Researcher: The target is a peptidylprolyl isomerase from Parabasalia: MGFLLLFYLIKYIISLQANDSRLKIGIIKAAPNCDRWIEDGNWIYAHIVARVEGRDEPVLNTYNDKPMYLMVNNSKFIPGFNIGLRGACEFETRRITIPPELAYGDKFVDGLFGPQATWTVDAEILEILKDISI

The binder is a nanobody that starts as: QVQLVESGGGLVQAGGSLRLSCAASGRNVSNYTMGWFRQAPGKERDIVAAITWTSPITYYADSVKGRFTISRDNAKNTVYLQMNSLKPEDTAVYYCNARELFSPHLDEYDSWGQGTQVTVSS

Computed backbone of the complex, before any changes:
Amino acid sequence: MGFLLLFYLIKYIISLQANDSRLKIGIIKAAPNCDRWIEDGNWIYAHIVARVEGRDEPVLNTYNDKPMYLMVNNSKFIPGFNIGLRGACEFETRRITIPPELAYGDKFVDGLFGPQATWTVDAEILEILKDISI
Amino acid sequence: QVQLVESGGGLVQAGGSLRLSCAASGRNVSNYTMGWFRQAPGKERDIVAAITWTSPITYYADSVKGRFTISRDNAKNTVYLQMNSLKPEDTAVYYCNARELFSPHLDEYDSWGQGTQVTVSS
């Protein structure tokens, strides 16, 4: 009985990790050193360029204005955005490919994106501000 | 929450032009889509046009394509709707709206203006 329950728990854990592994992360520009990295609850300054499947123009490009100031693991944002930022080094630029299930699923916005859309987010990490999270 | 104030509505003859303004105040709107909706008496509120704040993406309803132009002035936090070749069927209350990107709750707009009346006489 105990070994069977442990077997099911292990399969459950593997299934959870497989969902997160569908998030693809590529490094566009490596940080010179990874002395600081993003953890949950950190506030960051970052430039964000967001693209959606089927459209070449970004739907969001902070280089045309100013960097975003945001808290990582904030329920205000879609899950793939929060998960994709976790562990990023200060001064790194990464590309986060977010599948629909970690983005908007079946939701859509006319003229902007359709249902079941994959998102690509380029994030340039300018500064990590850890002490604000407490 | 973004506060939105529309202006520029009024009475105009068919074939005329009007320019609506929507001033946004409050929080940073860089990750927002701004837009205009309209509601005629007895009808549902329908999208007219939308624009992204930090990219050049625009959307127009088929009924206004070629006649209406949405634009923005980021320094003034203002969105405009230039309405040309106006028709009586364009008569409605026009509402400015702001919708936040990356919010998982896209079903509901975060902010609406109070509306401005546009009346096109024949």

Numbering runs sequentially along each chain, with no antibody scheme. How does the binder sit?

Modeller: Every structure and binding effect here is a computed prediction, presumably reasonable but unmeasured. The binder's CDR2 lies along the target from Arg55 to Asn64. From CDR3, Phe102 reaches into a hydrophobic pocket lined by target Ala50, Leu60, Ile78, Phe81, Trp119 and Val121. Each trial builds on the best design so far, the reference, and is compared with it.

Researcher: The first trial is Ser55Tyr + Glu100Asp. Binder Ser55 hydrogen-bonds to the target backbone at Pro58 and Val59, and Glu100 forms a salt bridge with target Lys76. What happens?

Modeller: Computed binding goes down sharply, and the binder has no reliable placement. Tyrosine may be too bulky, or aspartate too short, but the two cannot be separated.

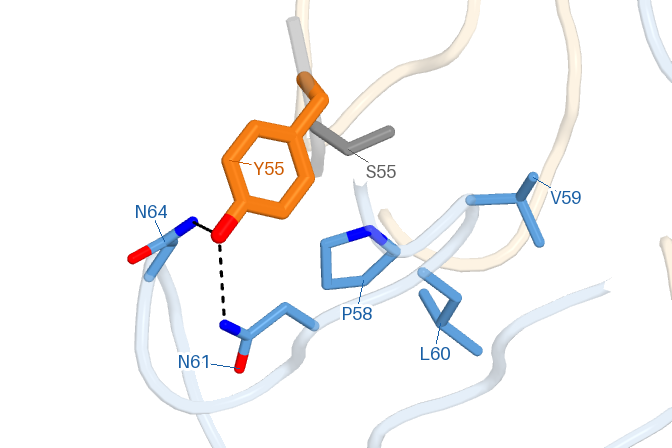
Ser55Tyr beside target Pro58 and Val59, with the old side chain gray, the new one orange and target residues blue. These views use one predicted model apiece and draw its polar contacts as dashes; the description keeps to bonds found in a majority of the models.

Researcher: What about Glu100Arg + Phe102Tyr, changing that salt bridge and the pocket residue?

Modeller: The pair is predicted to be very harmful, leaving the pose uncertain. Arginine could repel target Lys76, and tyrosine would bring a hydroxyl into a greasy pocket.

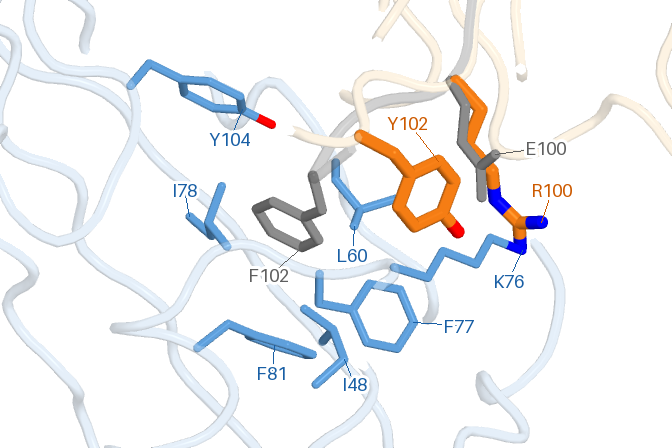
Glu100Arg + Phe102Tyr laid onto the earlier pose, with target Lys76, Ile78 and Phe81.

Researcher: Binder Thr54 rests on target Asn61 and hydrogen-bonds to its backbone, while its own backbone bonds to target Asn64. What does Thr54Gly do?

Modeller: It sends computed binding far down. Glycine only grazes those residues, and binder Ser55 loses its bond to target Val59. Threonine probably both anchors and stiffens this loop.

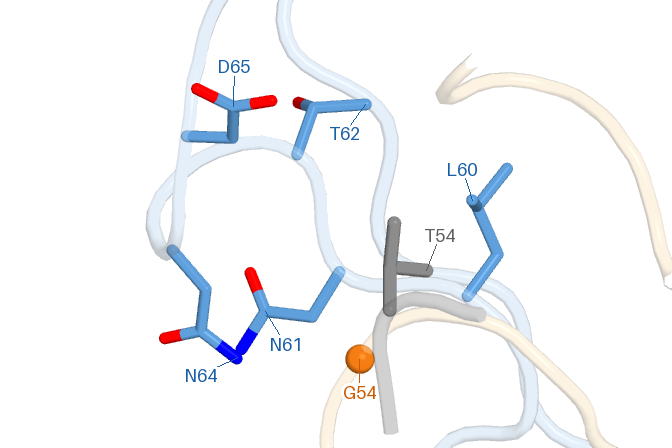
Thr54Gly near target Asn61 and Asn64.

Researcher: And Phe102Leu, in the hydrophobic pocket?

Modeller: Computed binding goes up, making this the reference. Leucine touches fewer pocket residues, but still meets target Phe81 and Trp119 and keeps its backbone bonds to target Ile78 and Tyr104. Perhaps the smaller hydrophobe fits with less strain.

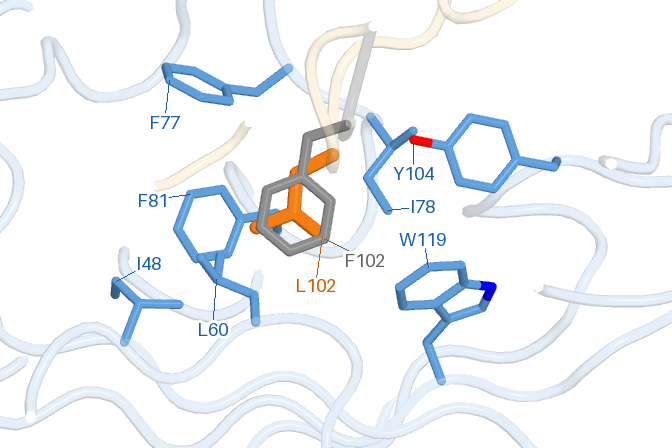
Phe102Leu among target Ile78, Phe81 and Trp119.

Researcher: Binder Ser30 hydrogen-bonds to target Asp65, and Tyr59 lies against target Asp110 and Gly111. How does Ser30Arg + Tyr59Leu fare?

Modeller: It is predicted to be harmful. Arginine gains a salt bridge with target Asp65, but leucine reaches only Gly111, and binder Asn31 leaves target Leu60. The lost packing may outweigh the new charge pair.

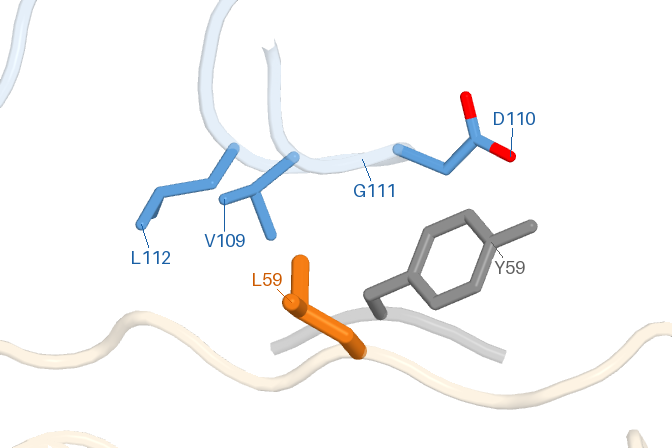
Tyr59Leu beside target Asp110 and Gly111.

Researcher: What of Pro104Glu + Leu106Ile? The proline touches target Lys76, Phe77 and Ile78, and the leucine touches target Tyr104, Val109 and Phe113.

Modeller: Together they are predicted to be helpful, and both are kept. Isoleucine retains the same partners, while binder Glu104 and Ser103 gain hydrogen bonds to the backbone of target Lys76. Glutamate bonds through its backbone, so supplying the NH that proline lacks may matter, though neither swap is tested alone.

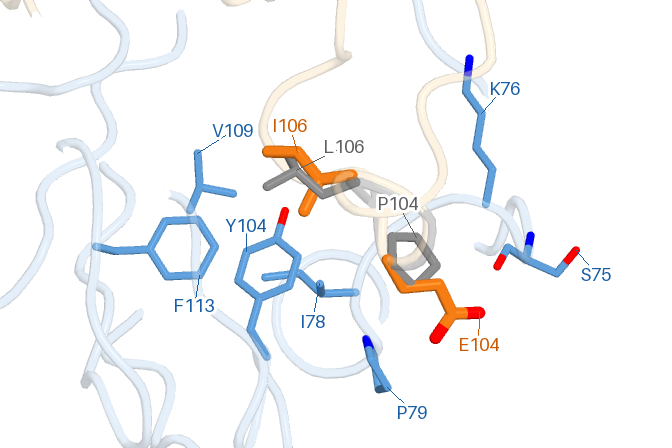
Pro104Glu + Leu106Ile with target Lys76, Ile78, Tyr104 and Val109.

Researcher: Next is Ser30Thr + Asp107Val. The serine bonds to target Asp65, and the aspartate forms a salt bridge with target Lys107.

Modeller: Computed binding goes up, and both swaps join the reference. Threonine keeps the bond and adds packing against target Thr62. Valine makes little contact, but binder Glu108 takes over the salt bridge, so the pair may add packing at little cost.

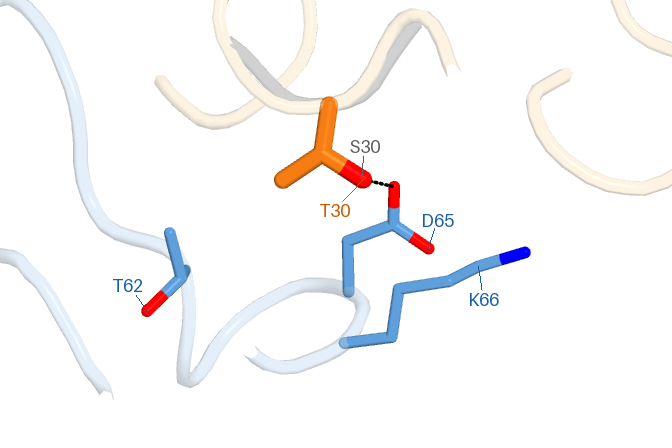
Ser30Thr near target Thr62 and Asp65.

Researcher: How about Leu102Tyr + Ile106Ala? The leucine meets target Phe81 and Trp119, the isoleucine target Tyr104, Val109 and Phe113.

Modeller: Computed binding goes down steeply, with no dependable pose. Tyrosine may suit the pocket poorly, while alanine would leave a hydrophobic patch less covered.

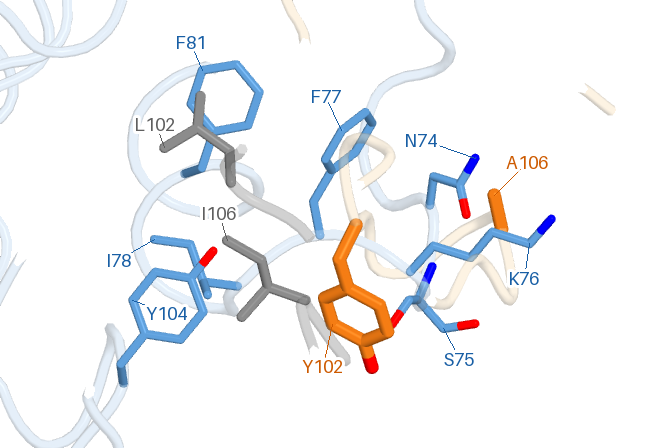
Leu102Tyr + Ile106Ala laid onto the earlier pose, with target Ile78, Phe81 and Tyr104.

Researcher: Binder Glu100 now only brushes target Phe77 and Tyr104, while binder Glu104 makes backbone bonds to target Lys76 and Lys107. What follows from Glu100Lys + Glu104Leu?

Modeller: This is predicted to be very harmful, and the binder cannot be placed with confidence. Removing two acids and adding a lysine may make the loop too positive for the target's nearby lysines.

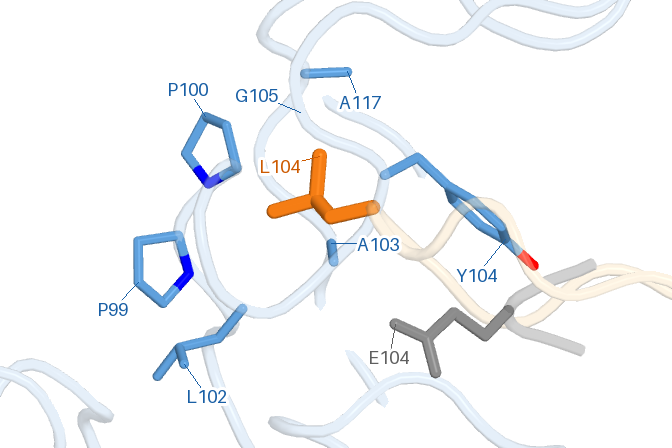
Glu104Leu laid onto the earlier pose, with target Ala103, Tyr104 and Gly105.

Researcher: And Thr54Arg + Leu102Tyr, changing the residues against target Asn61 and in the pocket?

Modeller: Computed binding goes far down, and no trustworthy pose emerges. Arginine may crowd the target backbone. Tyrosine at binder position 102 has now appeared in three large losses, though always with another swap.

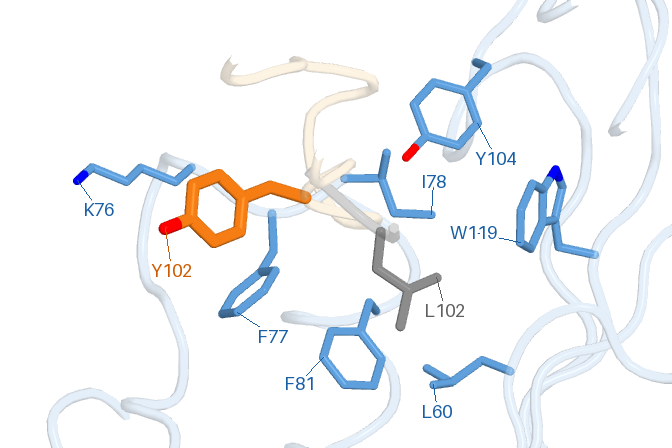
Leu102Tyr laid onto the earlier pose, with target Phe81 and Trp119.

Researcher: Binder Thr30 contacts target Thr62 and Asp65, and Ile57 lies against target Arg55, Glu57 and Val59. What does Thr30Lys + Ile57Gln give?

Modeller: A large drop in computed binding. Lysine loses the hydrogen bond to target Asp65. Glutamine bonds to the target backbone at Glu57 and Pro58 but leaves Arg55 and Val59, and the new bonds apparently cannot repay those losses.

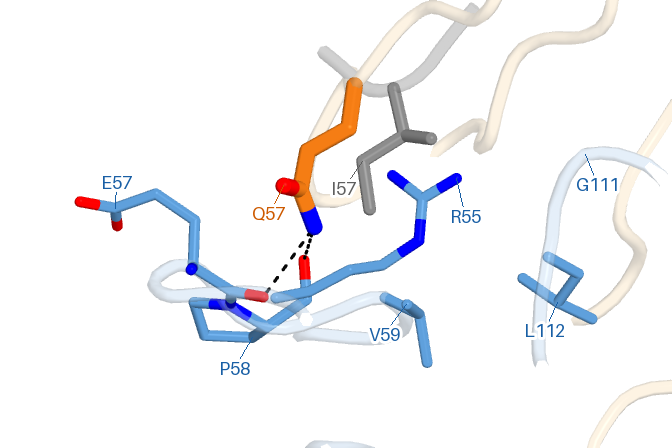
Ile57Gln among target Arg55, Glu57, Pro58 and Val59.

Researcher: What about Tyr59Arg + Glu108Trp? The tyrosine covers target Asp110 and Gly111, and the glutamate pairs with target Lys107.

Modeller: These swaps are predicted to be very harmful, and the pose is unresolved. Tryptophan cannot keep the salt bridge, and arginine may be a poor substitute for a flat ring.

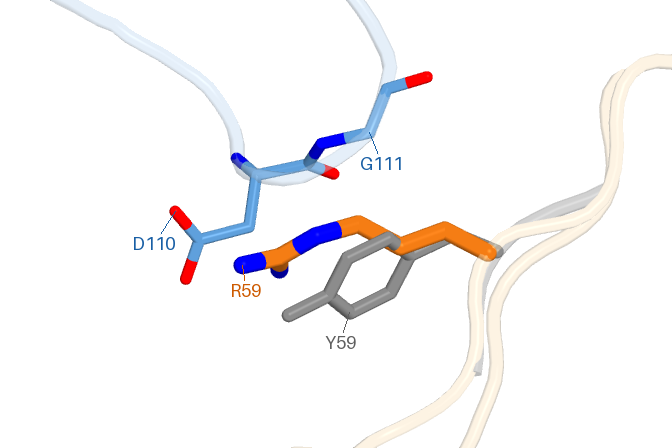
Tyr59Arg laid onto the earlier pose, with target Asp110 and Gly111.

Researcher: Then Thr30Gly + Glu104Asp, where the threonine touches target Thr62 and Asp65, and the glutamate touches target Lys76, Ile78 and Lys107?

Modeller: Computed binding goes down. Aspartate preserves the backbone bonds, but glycine hardly reaches the target, and binder Asn28 and Asn31 lose contacts too. That suggests a loosened CDR1, without isolating it.

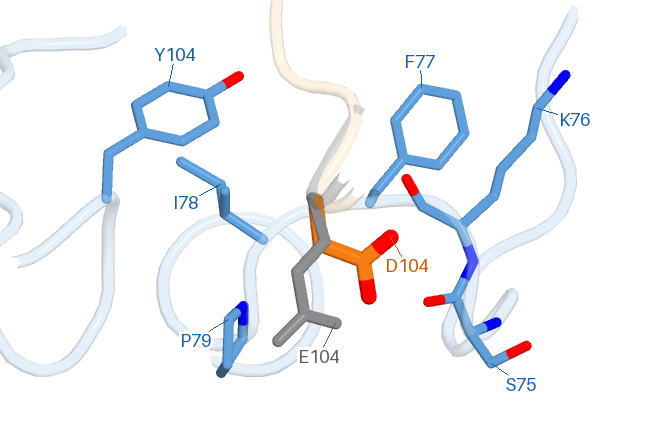
Glu104Asp beside target Lys76, Phe77 and Ile78.

Researcher: How does Ile57Val do, at the contact with target Arg55, Glu57 and Val59?

Modeller: The swap is predicted to be harmful. Valine keeps target Arg55 and Val59 but loses Glu57, and binder Tyr59 slips off target Asp110. Isoleucine's extra carbon probably helps fill this surface.

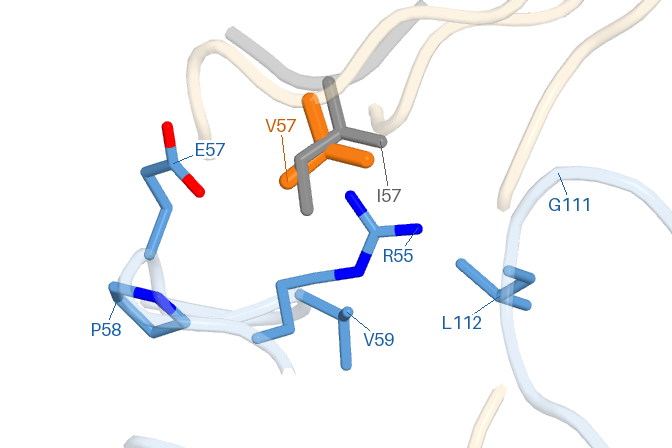
Ile57Val among target Arg55, Glu57 and Val59.

Researcher: Binder Thr52 lightly touches target Val59 and Leu112, and Arg99 grazes target Val109. What happens with Thr52Lys + Arg99Gln?

Modeller: Computed binding goes down sharply, with no credible placement. Such faint contacts do not explain it. Lysine may lack room, or either original residue may support a loop's shape.

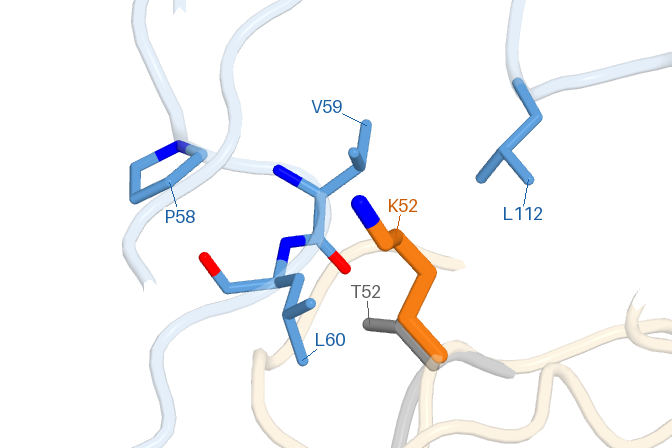
Thr52Lys laid onto the earlier pose, with target Val59 and Leu112.

Researcher: And Ser103Asn? The serine bonds to the backbone of target Lys76, and through its own backbone to target Tyr104.

Modeller: It is predicted to be harmless, with about the same result, so the reference stays. Asparagine trades the Lys76 bond for packing and keeps the Tyr104 bond, seemingly an even exchange.

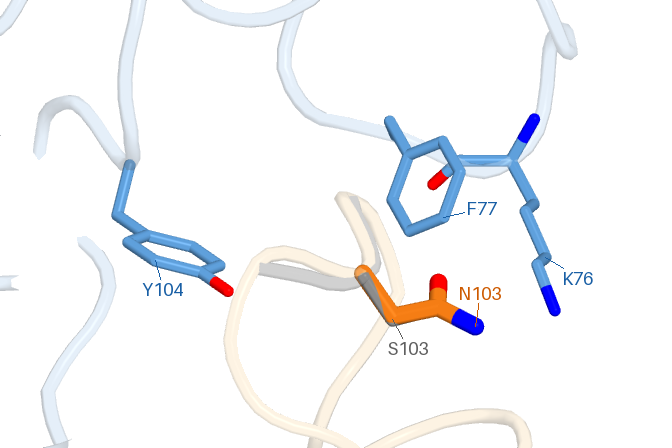
Ser103Asn near target Lys76 and Tyr104.

Researcher: What of Thr54Gln + Arg99Val, changing the threonine on target Asn61 and the arginine near target Val109?

Modeller: Computed binding goes far down. Glutamine keeps threonine's bonds and adds one to the backbone of target Thr62, while valine has no stable contact. CDR1 gains target Tyr69 but loses packing on Thr62, Lys66 and Met68. The longer side chain may displace that loop, or losing arginine may be responsible.

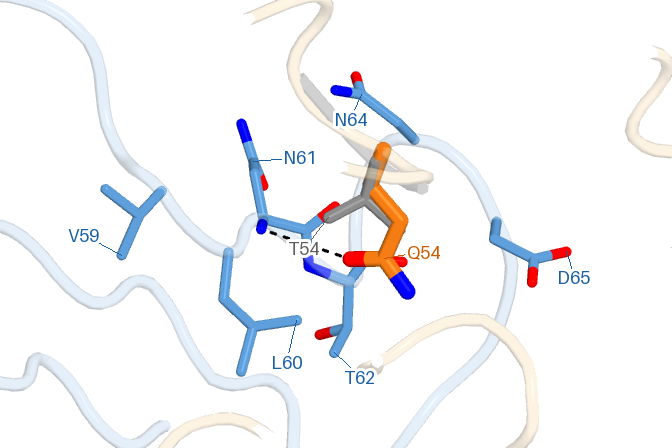
Thr54Gln beside target Asn61, Thr62 and Asp65.

Researcher: Binder Trp53 just skims target Asp65, and Tyr59 rests on target Asp110 and Gly111. How does Trp53Asn + Tyr59Arg fare?

Modeller: The pair is predicted to be very harmful. Asparagine meets target Leu60, and arginine touches Gly111 without pairing with Asp110. Binder Thr54 loses its bond to target Asn61, so tryptophan may help hold CDR2 in shape.

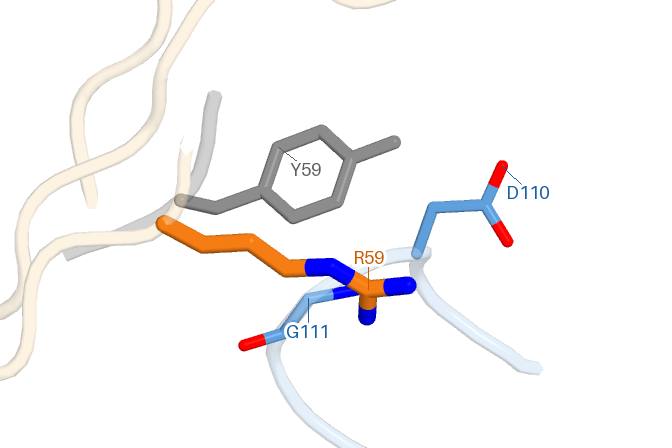
Tyr59Arg beside target Asp110 and Gly111.

Researcher: Which design is best overall?

Modeller: The one carrying Ser30Thr + Phe102Leu + Pro104Glu + Leu106Ile + Asp107Val. Its computed binding is far better than the start's, and its interface is confidently predicted.

Its sequence is: QVQLVESGGGLVQAGGSLRLSCAASGRNVTNYTMGWFRQAPGKERDIVAAITWTSPITYYADSVKGRFTISRDNAKNTVYLQMNSLKPEDTAVYYCNARELLSEHIVEYDSWGQGTQVTVSS

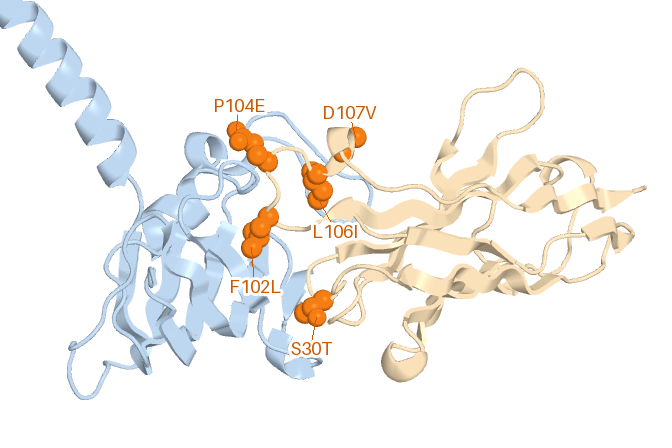
The final complex, with the target pale blue, the binder pale orange and side chains that differ from the start as orange spheres.

Researcher: So what does this target want from a binder?

Modeller: In CDR3, the predictions favor leucine over phenylalanine at 102, against target Phe81 and Trp119, and a branched hydrophobe at 106. They favor a residue at 104 whose backbone can bond to target Lys76, and an acid near target Lys107. Binder position 103 accepts serine or asparagine.

In the other loops, they favor threonine at 30 by target Asp65, threonine at 54 and serine at 55 along the target backbone, isoleucine at 57, and tyrosine at 59 over target Asp110 and Gly111.

Single swaps argue against glycine at 54 and valine at 57. Paired swaps, less conclusively, argue against tyrosine at 102, positive charge at 100, long side chains at 30, 52, 54 or 55, and losing the ring at 59. Extra polar contacts are not favored when they come with the loss of established packing in CDR1 or CDR2.